# Fitting a nanobody to a DUF192 protein

The target is a DUF192 domain-containing protein from a Pseudomonadota bacterium. The site combines arginine-rich loops with a nearby helix and strand, mixing positive charge with aromatic and aliphatic side chains.

The target sequence, possibly one domain of the protein: MSVGALRLLTGILIAGYSGGAVSAQDALTVVRRDGVAIYYQIELVDDPGSRTRGLMWRESLPRRTGMYFDFGRPQRVRMWMRNTLIPLDMLFVSEPGVLVDIKRNTSPGSLRLVGPSQAVRYVLEINGGEASEFDFTIGDRFILSQRRDPVHAK

The starting nanobody: QVQLQESGGGLVQAGGSLRLSCATSTHISSIAGAAWFRQAPGKEREFVAVLVWRSGDTDYANSVKNRFTISRDNAKNTVYLQMNSLKPEDTAVYYCAARLGGYVGTIIEDYYNWGQGTQVTVSS

Predicted structure:
């Protein structure tokens, strides 16, 4: 556990002033292969509209926050930076919750499609540079804690 | 909403080639991208190829990479799927889909504008 995890919690506690920009109820724990846990507060997006909007037009993200995309099943996933104003790291996660690919410091505004050849279910988008700062590597495990109110599909 | 019409399907022997066309209903500078999906009997519709209109960027399903090529003719507002080295497992109804704006990619649930499909049958 690092001092950074404590700072993340402190930063999230002032989210009350930001109104609804970030859901403090959803948390993601990244357990590195060396056993160190890094905690993120995330906005979970799991429908086509929310996934398409993503982080468009956001001028900043607080440290150790991000957006966690759930595509519902393992599939070929591609992301882009359309209308995205800040560089992002994109972390591609398999259905069991294992990191399989990282696209670092993606270019704001780019329409290039990025993603791995492997099927994935989830993508975490965070500030560009944070994947390197926290030394996330292939094989790290992603553990989601979300609200108790499950969405009934279909 | 844009109307899409596929054509060019048919019966072809394994190892052969076929080119599918997807005509769009309008002067489609506002289309953000187009994709091909396919559905074999008894299977779910699956991603084949995508083209991002403005950048020209493309992506392909692993099963068709290096055999299929998506392209467009800007003057005709038509999207093509060139299918080479066809295999019996490529037998399916092929659907063209389009995005008018927003995300363009590989996820079937993100597409709301679909053609009626064209049958491709690859015999051994």
């Amino acid at each position: 556990m690092s001092v950074g995890a404590l700072r993340l919690l402190t930063g999230i506690l002032i989210a009350g002033y930001s109104g609804g920009a970030v859901s403090a109820q959803d948390a993601l724990t990244v357990v590195r292969r060396d056993g160190v846990a890094i905690y993120y507060q995330i906005e979970l997006v799991d429908d086509p509209g929310s996934r398409t909007r993503g982080l468009m037009w956001r001028e900043s993200l607080p440290r150790r926050t991000g957006m966690y995309f759930d595509f519902g099943r393992p599939q070929r996933v591609r992301m882009w930076m359309r209308n995205t104003l800040i560089p992002l790291d994109m972390l591609f996660v398999s259905e069991p919750g294992v990191l399989v690919d990282i696209k670092r410091n993606t270019s704001p505004g780019s329409l290039r499609l990025v993603g791995p050849s492997q099927a994935v279910r989830y993508v975490l988008e965070i500030n560009g540079g944070e994947a390197s700062e926290f030394d996330f590597t292939i094989g790290d495990r992603f553990i989601l804690s979300q609200r108790r109110d499950p969405v009934h599909a279909k | 909403q844009v109307q899409l019409q596929e054509s060019g399907g048919g019966l072809v022997q394994a190892g052969g080639s076929l080119r599918l066309s997807c005509a769009t209903s309008t002067h489609i500078s506002s289309i953000a991208g187009a994709a091909w999906f396919r559905q074999a009997p008894g299977k779910e519709r699956e991603f084949v190829a995508v083209l991002v209109w403005r950048s020209g960027d493309t992506d392909y399903a692993n099963s068709v990479k290096n055999r299929f090529t998506i392209s467009r003719d800007n003057a005709k507002n038509t999207v093509y799927l060139q299918m080479n080295s066809l295999k019996p497992e490529d037998t399916a109804v092929y659907y063209c889909a389009a995005r008018l704006g927003g995300y363009v990619g590989t996820i079937i649930e993100d597409y709301y504008n679909w053609g009626q499909g064209t049958q491709v049958t690859v015999s051994s």

Numbering runs sequentially along each chain, without an antibody scheme. All structures and binding effects here are a model's educated guesses, not measurements. Every swap is in the binder, and each variant is compared with the parent sequence, the best design up to that point.

## 1. What does R54E + Y103K do?

R54 in the CDR2 loop rests on target L111. Y103 in CDR3 lies against target T52, R78 and W80 and hydrogen-bonds to the R78 backbone.

The pair is predicted to boost binding and enters the parent sequence. E54 keeps its contact and adds a salt bridge to target R82, while K103 keeps all but the packing on R78. Reversing a charge near an arginine plausibly helps, though neither swap is tested alone.

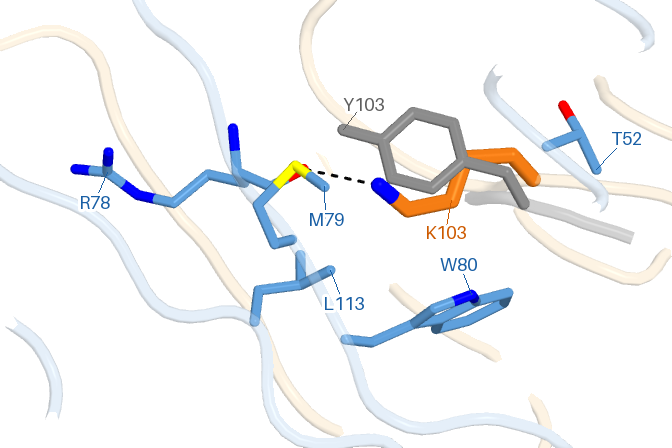
Y103K beside target T52, R78 and W80, with the old side chain gray, the new one orange and the target blue. These views use one predicted model apiece and draw its polar contacts as dashes; the text follows the consensus of the predictions, so the two can differ.

## 2. How does D59V + D110G fare?

D59 in CDR2 forms salt bridges with target R76 and R78. D110 in CDR3 only grazes target P48 and R51.

Predicted binding diminishes sharply, and the model finds no convincing placement. Removing two acids probably costs attraction to this basic surface.

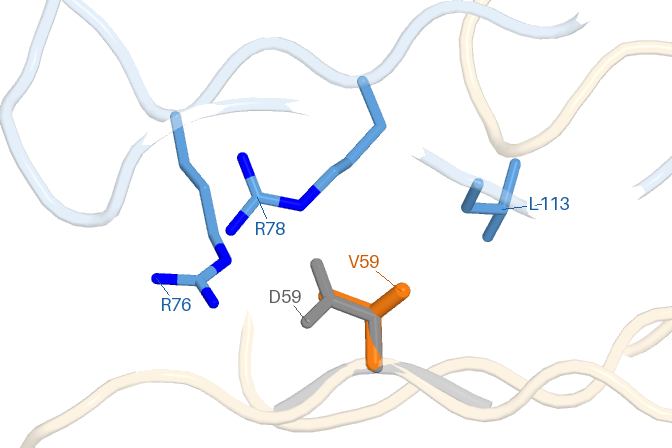
D59V overlaid on the parent's pose, near target R76 and R78.

## 3. What about E54D + T106N + I108A?

E54 pairs with target R82. In CDR3, T106 lies along target R76 and R78, bonding to the R76 backbone, while I108 brushes target R73.

This variant is predicted to diminish binding greatly, leaving its position uncertain. A shorter acid may not reach as well, and asparagine may fit less snugly than branched threonine.

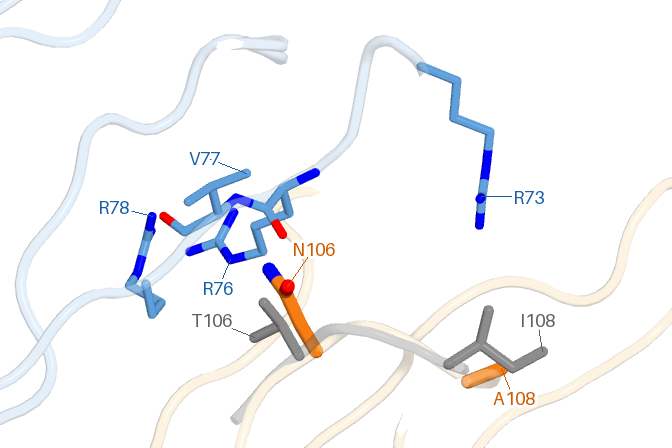
T106N and I108A overlaid on the parent's pose, near target R73, R76 and R78.

## 4. What follows from S55G + D57N + V104T + D110E?

In CDR2, S55 touches target L111, and D57 leans on target R112 while bonding to the L113 backbone. V104 in CDR3 sits on target W80, and D110 skims the helix.

Binding is predicted to diminish steeply. The nanobody docks differently, with G55 making no lasting contact and the other new residues only faint ones. Even conservative swaps may together loosen both loops.

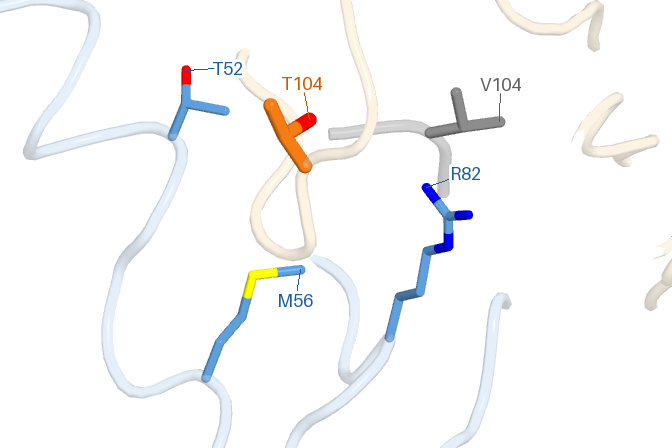
V104T near target T52, M56 and R82, with the old binder overlaid on the new pose.

## 5. What happens with G102Y + D110Y?

G102 in CDR3 lightly touches target T52 and W80, as D110 does target P48 and R51.

The tyrosines are predicted to diminish binding heavily, and no reliable complex emerges. Position 102 may need glycine's small size or flexibility, and an acid is lost too.

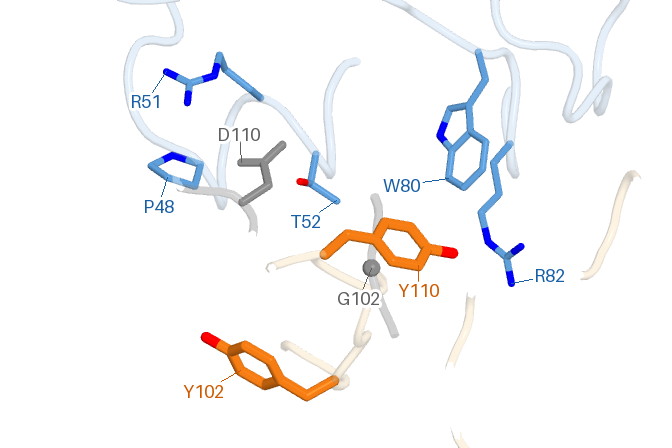
G102Y and D110Y overlaid on the parent's pose, near target P48, R51, T52 and W80.

## 6. Where does D57S + E109I lead?

D57 bonds to the backbone of target L113, and E109 in CDR3 forms a salt bridge with target R73.

The swaps are predicted to diminish binding severely, with no dependable docking. Isoleucine cannot pair with arginine, and serine may be too short to replace aspartate.

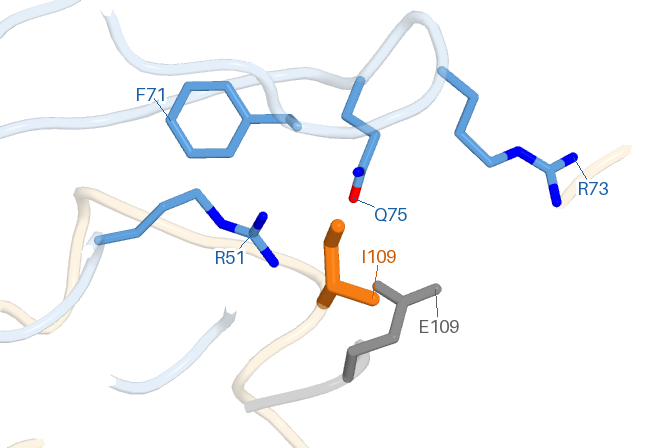
E109I near target R73 and Q75.

## 7. How about V52S + D57W + T106L?

V52 in CDR2 nestles against target W80 and L113. D57 and T106 bond to the target backbone at L113 and R76, respectively.

Modelled binding diminishes drastically, and the placement becomes unclear. The swaps put a polar group on a greasy patch and hydrophobic bulk at hydrogen-bonding positions, either of which could hurt.

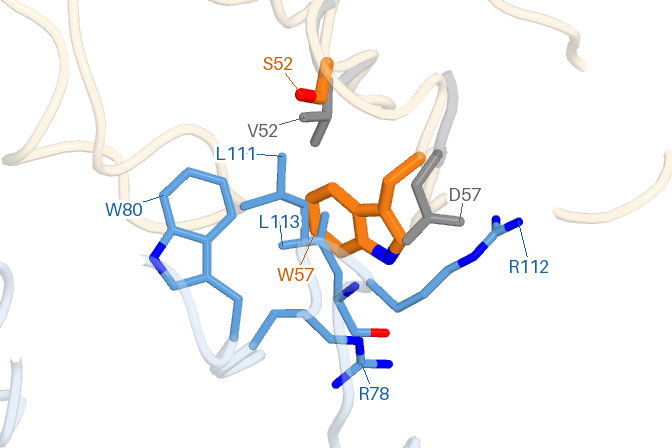
D57W and V52S overlaid on the parent's pose, near target W80, R112 and L113.

## 8. What does S55I + D59Q change?

S55 rests on target L111, while D59 engages target R76 and R78.

This pair is expected to diminish binding greatly and yields no trustworthy pose. Glutamine is polar but neutral, which suggests that position 59 needs the charge, although S55I may contribute.

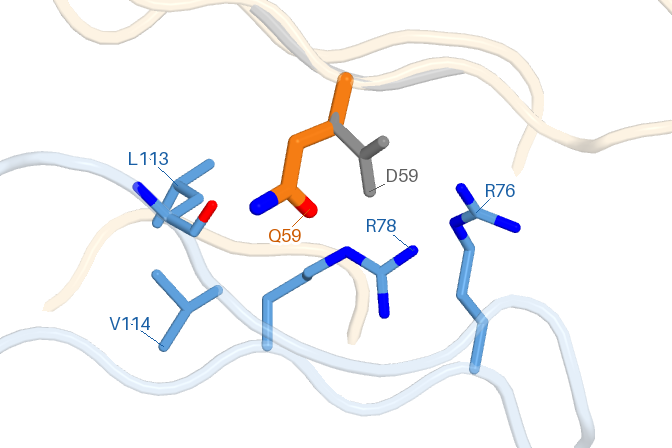
D59Q overlaid on the parent's pose, near target R76 and R78.

## 9. What comes of G102L + D110Q?

G102 grazes target T52 and W80, and D110 grazes target P48 and R51.

Binding is predicted to diminish sharply, with no settled arrangement. Such faint contacts do not explain the loss, so loop shape or charge may be responsible.

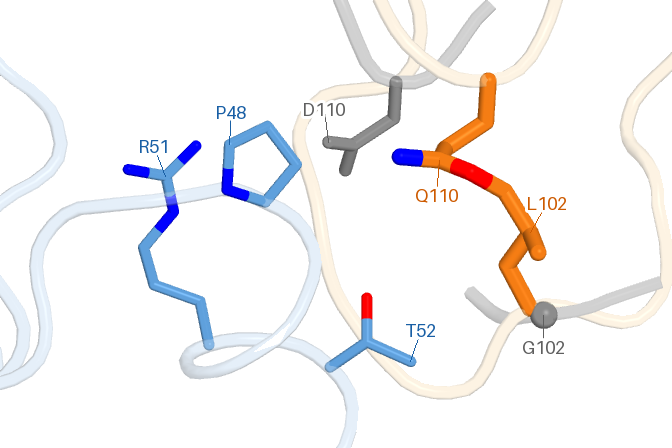
G102L and D110Q overlaid on the parent's pose, near target P48, R51 and T52.

## 10. And G102Q + K103V + E109Y + D110Y?

G102 and K103 sit by target T52 and W80, with K103 also bonding to the target R78 backbone. E109 pairs with target R73, and D110 brushes target P48 and R51.

The set is predicted to diminish binding severely, and the model cannot place it confidently. Losing the glycine and both acids leaves several plausible causes.

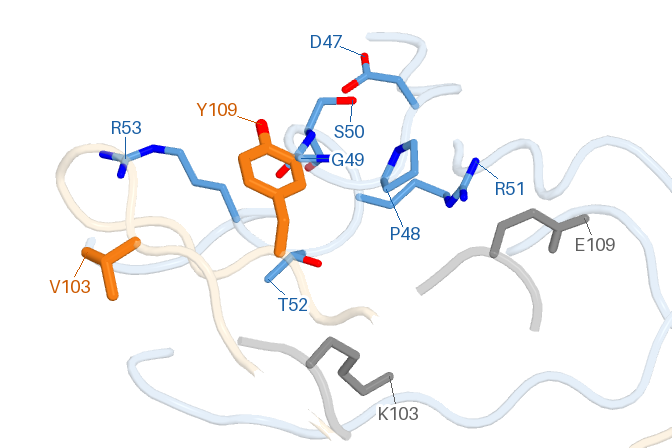
K103V and E109Y overlaid on the parent's pose, near target R51, T52 and R53.

## 11. What is the effect of G105L + I108V + Y112K?

All three lie in CDR3. G105 has no consistent contact, I108 skims target R73, and Y112 skims target P48.

These swaps are predicted to boost binding and join the parent sequence. L105 covers target W80 and L113 and pairs backbone to backbone with target R78. V108 remains peripheral, and K112 makes no lasting contact.

Elsewhere, E54 loses its salt bridge, K103 shifts, and R99 gains a hydrogen bond to target T52. Leucine filling a hydrophobic patch and reseating the loop is the likeliest explanation, though it is not isolated.

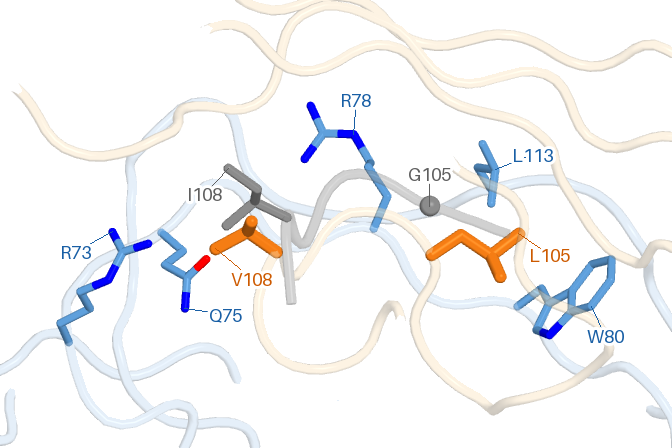
G105L and I108V near target R73, R78, W80 and L113.

## 12. How does D59V + R99T + K103G + D110Y turn out?

D59 pairs with target R76 and R78, and R99 in CDR3 bonds to target T52. K103 now makes backbone bonds with target T52 and W80, touches target F69 and M79, and forms a salt bridge with target E125. D110 now pairs with target R51.

Predicted binding diminishes dramatically, without a credible pose. Stripping so many charged partners probably undermines the interface.

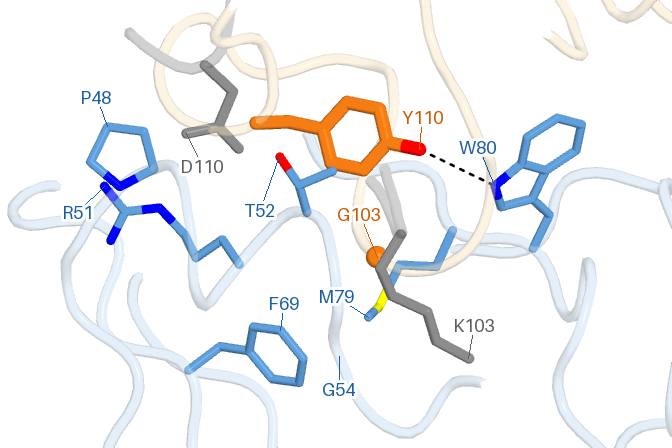
K103G and D110Y near target R51, T52, F69 and W80.

## 13. What does S55I + R99E + L105Y + V108E bring?

S55 now bonds to the backbone of target L111, and R99 bonds to target T52. L105 covers target W80 and L113, while V108 brushes target R73 and Q75.

The variant is predicted to diminish binding. I55 keeps only packing contacts, E99 disengages, and E108 merely grazes target R73. Y105 turns toward target R51, R78 and M79, and neighbouring backbone bonds disappear. Tyrosine may be too large for leucine's seat, and the added acids find no salt bridges.

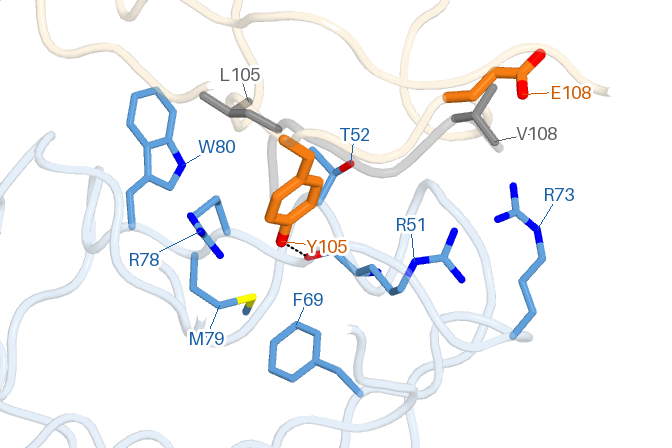
L105Y and V108E near target R51, R73, R78 and M79.

## 14. What results from G33A + V52A + L100R + K103T?

G33 in CDR1 makes no lasting contact, V52 sits on target W80 and L113, and L100 in CDR3 skims target R82. K103 bonds to the backbone of target T52 and W80 and reaches target E125.

The combination is predicted to boost binding and becomes the parent sequence. A33, A52 and R100 behave much like their predecessors. T103 gives up the salt bridge but keeps the backbone pairing and adds hydrogen bonds to the backbone of target T52 and R53. Its short hydroxyl side chain may suit this spot, though all four swaps share the credit.

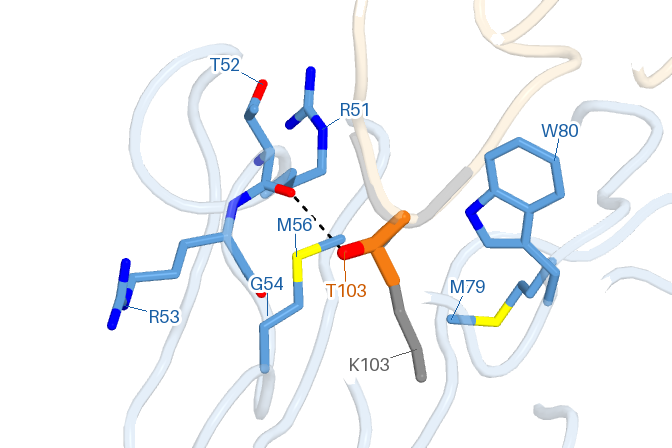
K103T near target T52, R53 and W80.

## 15. What happens with D59Y + R99L + G102F?

D59 pairs with target R76 and R78, R99 bonds to target T52, and the G102 backbone bonds to target W80.

Binding is predicted to diminish greatly. F102 keeps its backbone bond and touches target T52, but L99 disengages and Y59 only leans on target R78. Framework residues F47, Y60 and N62 all lose target R76, suggesting that D59 helps hold that arginine in place.

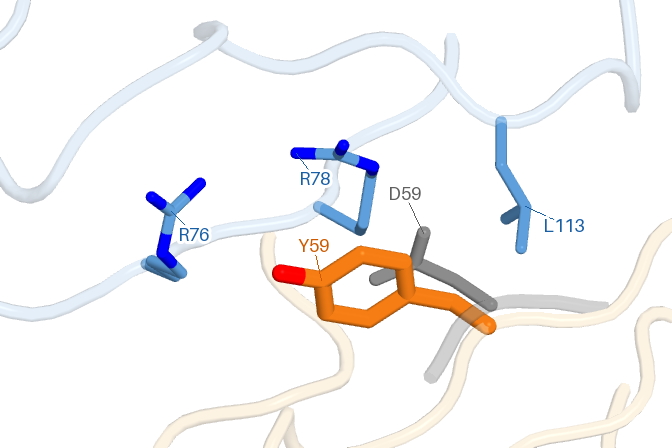
D59Y near target R76 and R78.

## What this target wants

The best design is variant 14, which carries G33A + V52A + R54E + L100R + Y103T + G105L + I108V + Y112K. It has a confidently modelled interface and is predicted to bind far better than the start.

Its sequence: QVQLQESGGGLVQAGGSLRLSCATSTHISSIAAAAWFRQAPGKEREFVAVLAWESGDTDYANSVKNRFTISRDNAKNTVYLQMNSLKPEDTAVYYCAARRGGTVLTIVEDYKNWGQGTQVTVSS

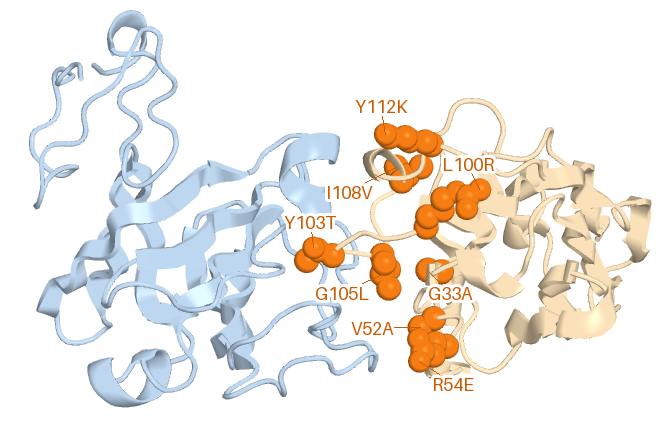
The final complex, with the target pale blue, the binder pale orange and the changed side chains as orange spheres.

Since swaps always come in groups, lessons about single positions are inferences. The predictions favor acids facing the target's arginines: binder D59 for R76 and R78, E109 for R73, and D110 for R51. They also favor polar binder residues that bond to the target's backbone, namely S55, D57, T103 and T106, and keeping R99 beside target T52.

Modest hydrophobic side chains complete the predicted fit. Binder A52 and L105 cover target W80 and L113, while binder V104 and I107 meet target F71. Glycine is favored at 102, where the backbone does the bonding.

The predictions argue against neutralizing the paired acids, adding acids without a partner, enlarging position 102 or putting tyrosine at 105. Even a lightly touching residue deserves care: every variant that alters D110, including one with glutamate, is predicted to diminish binding greatly.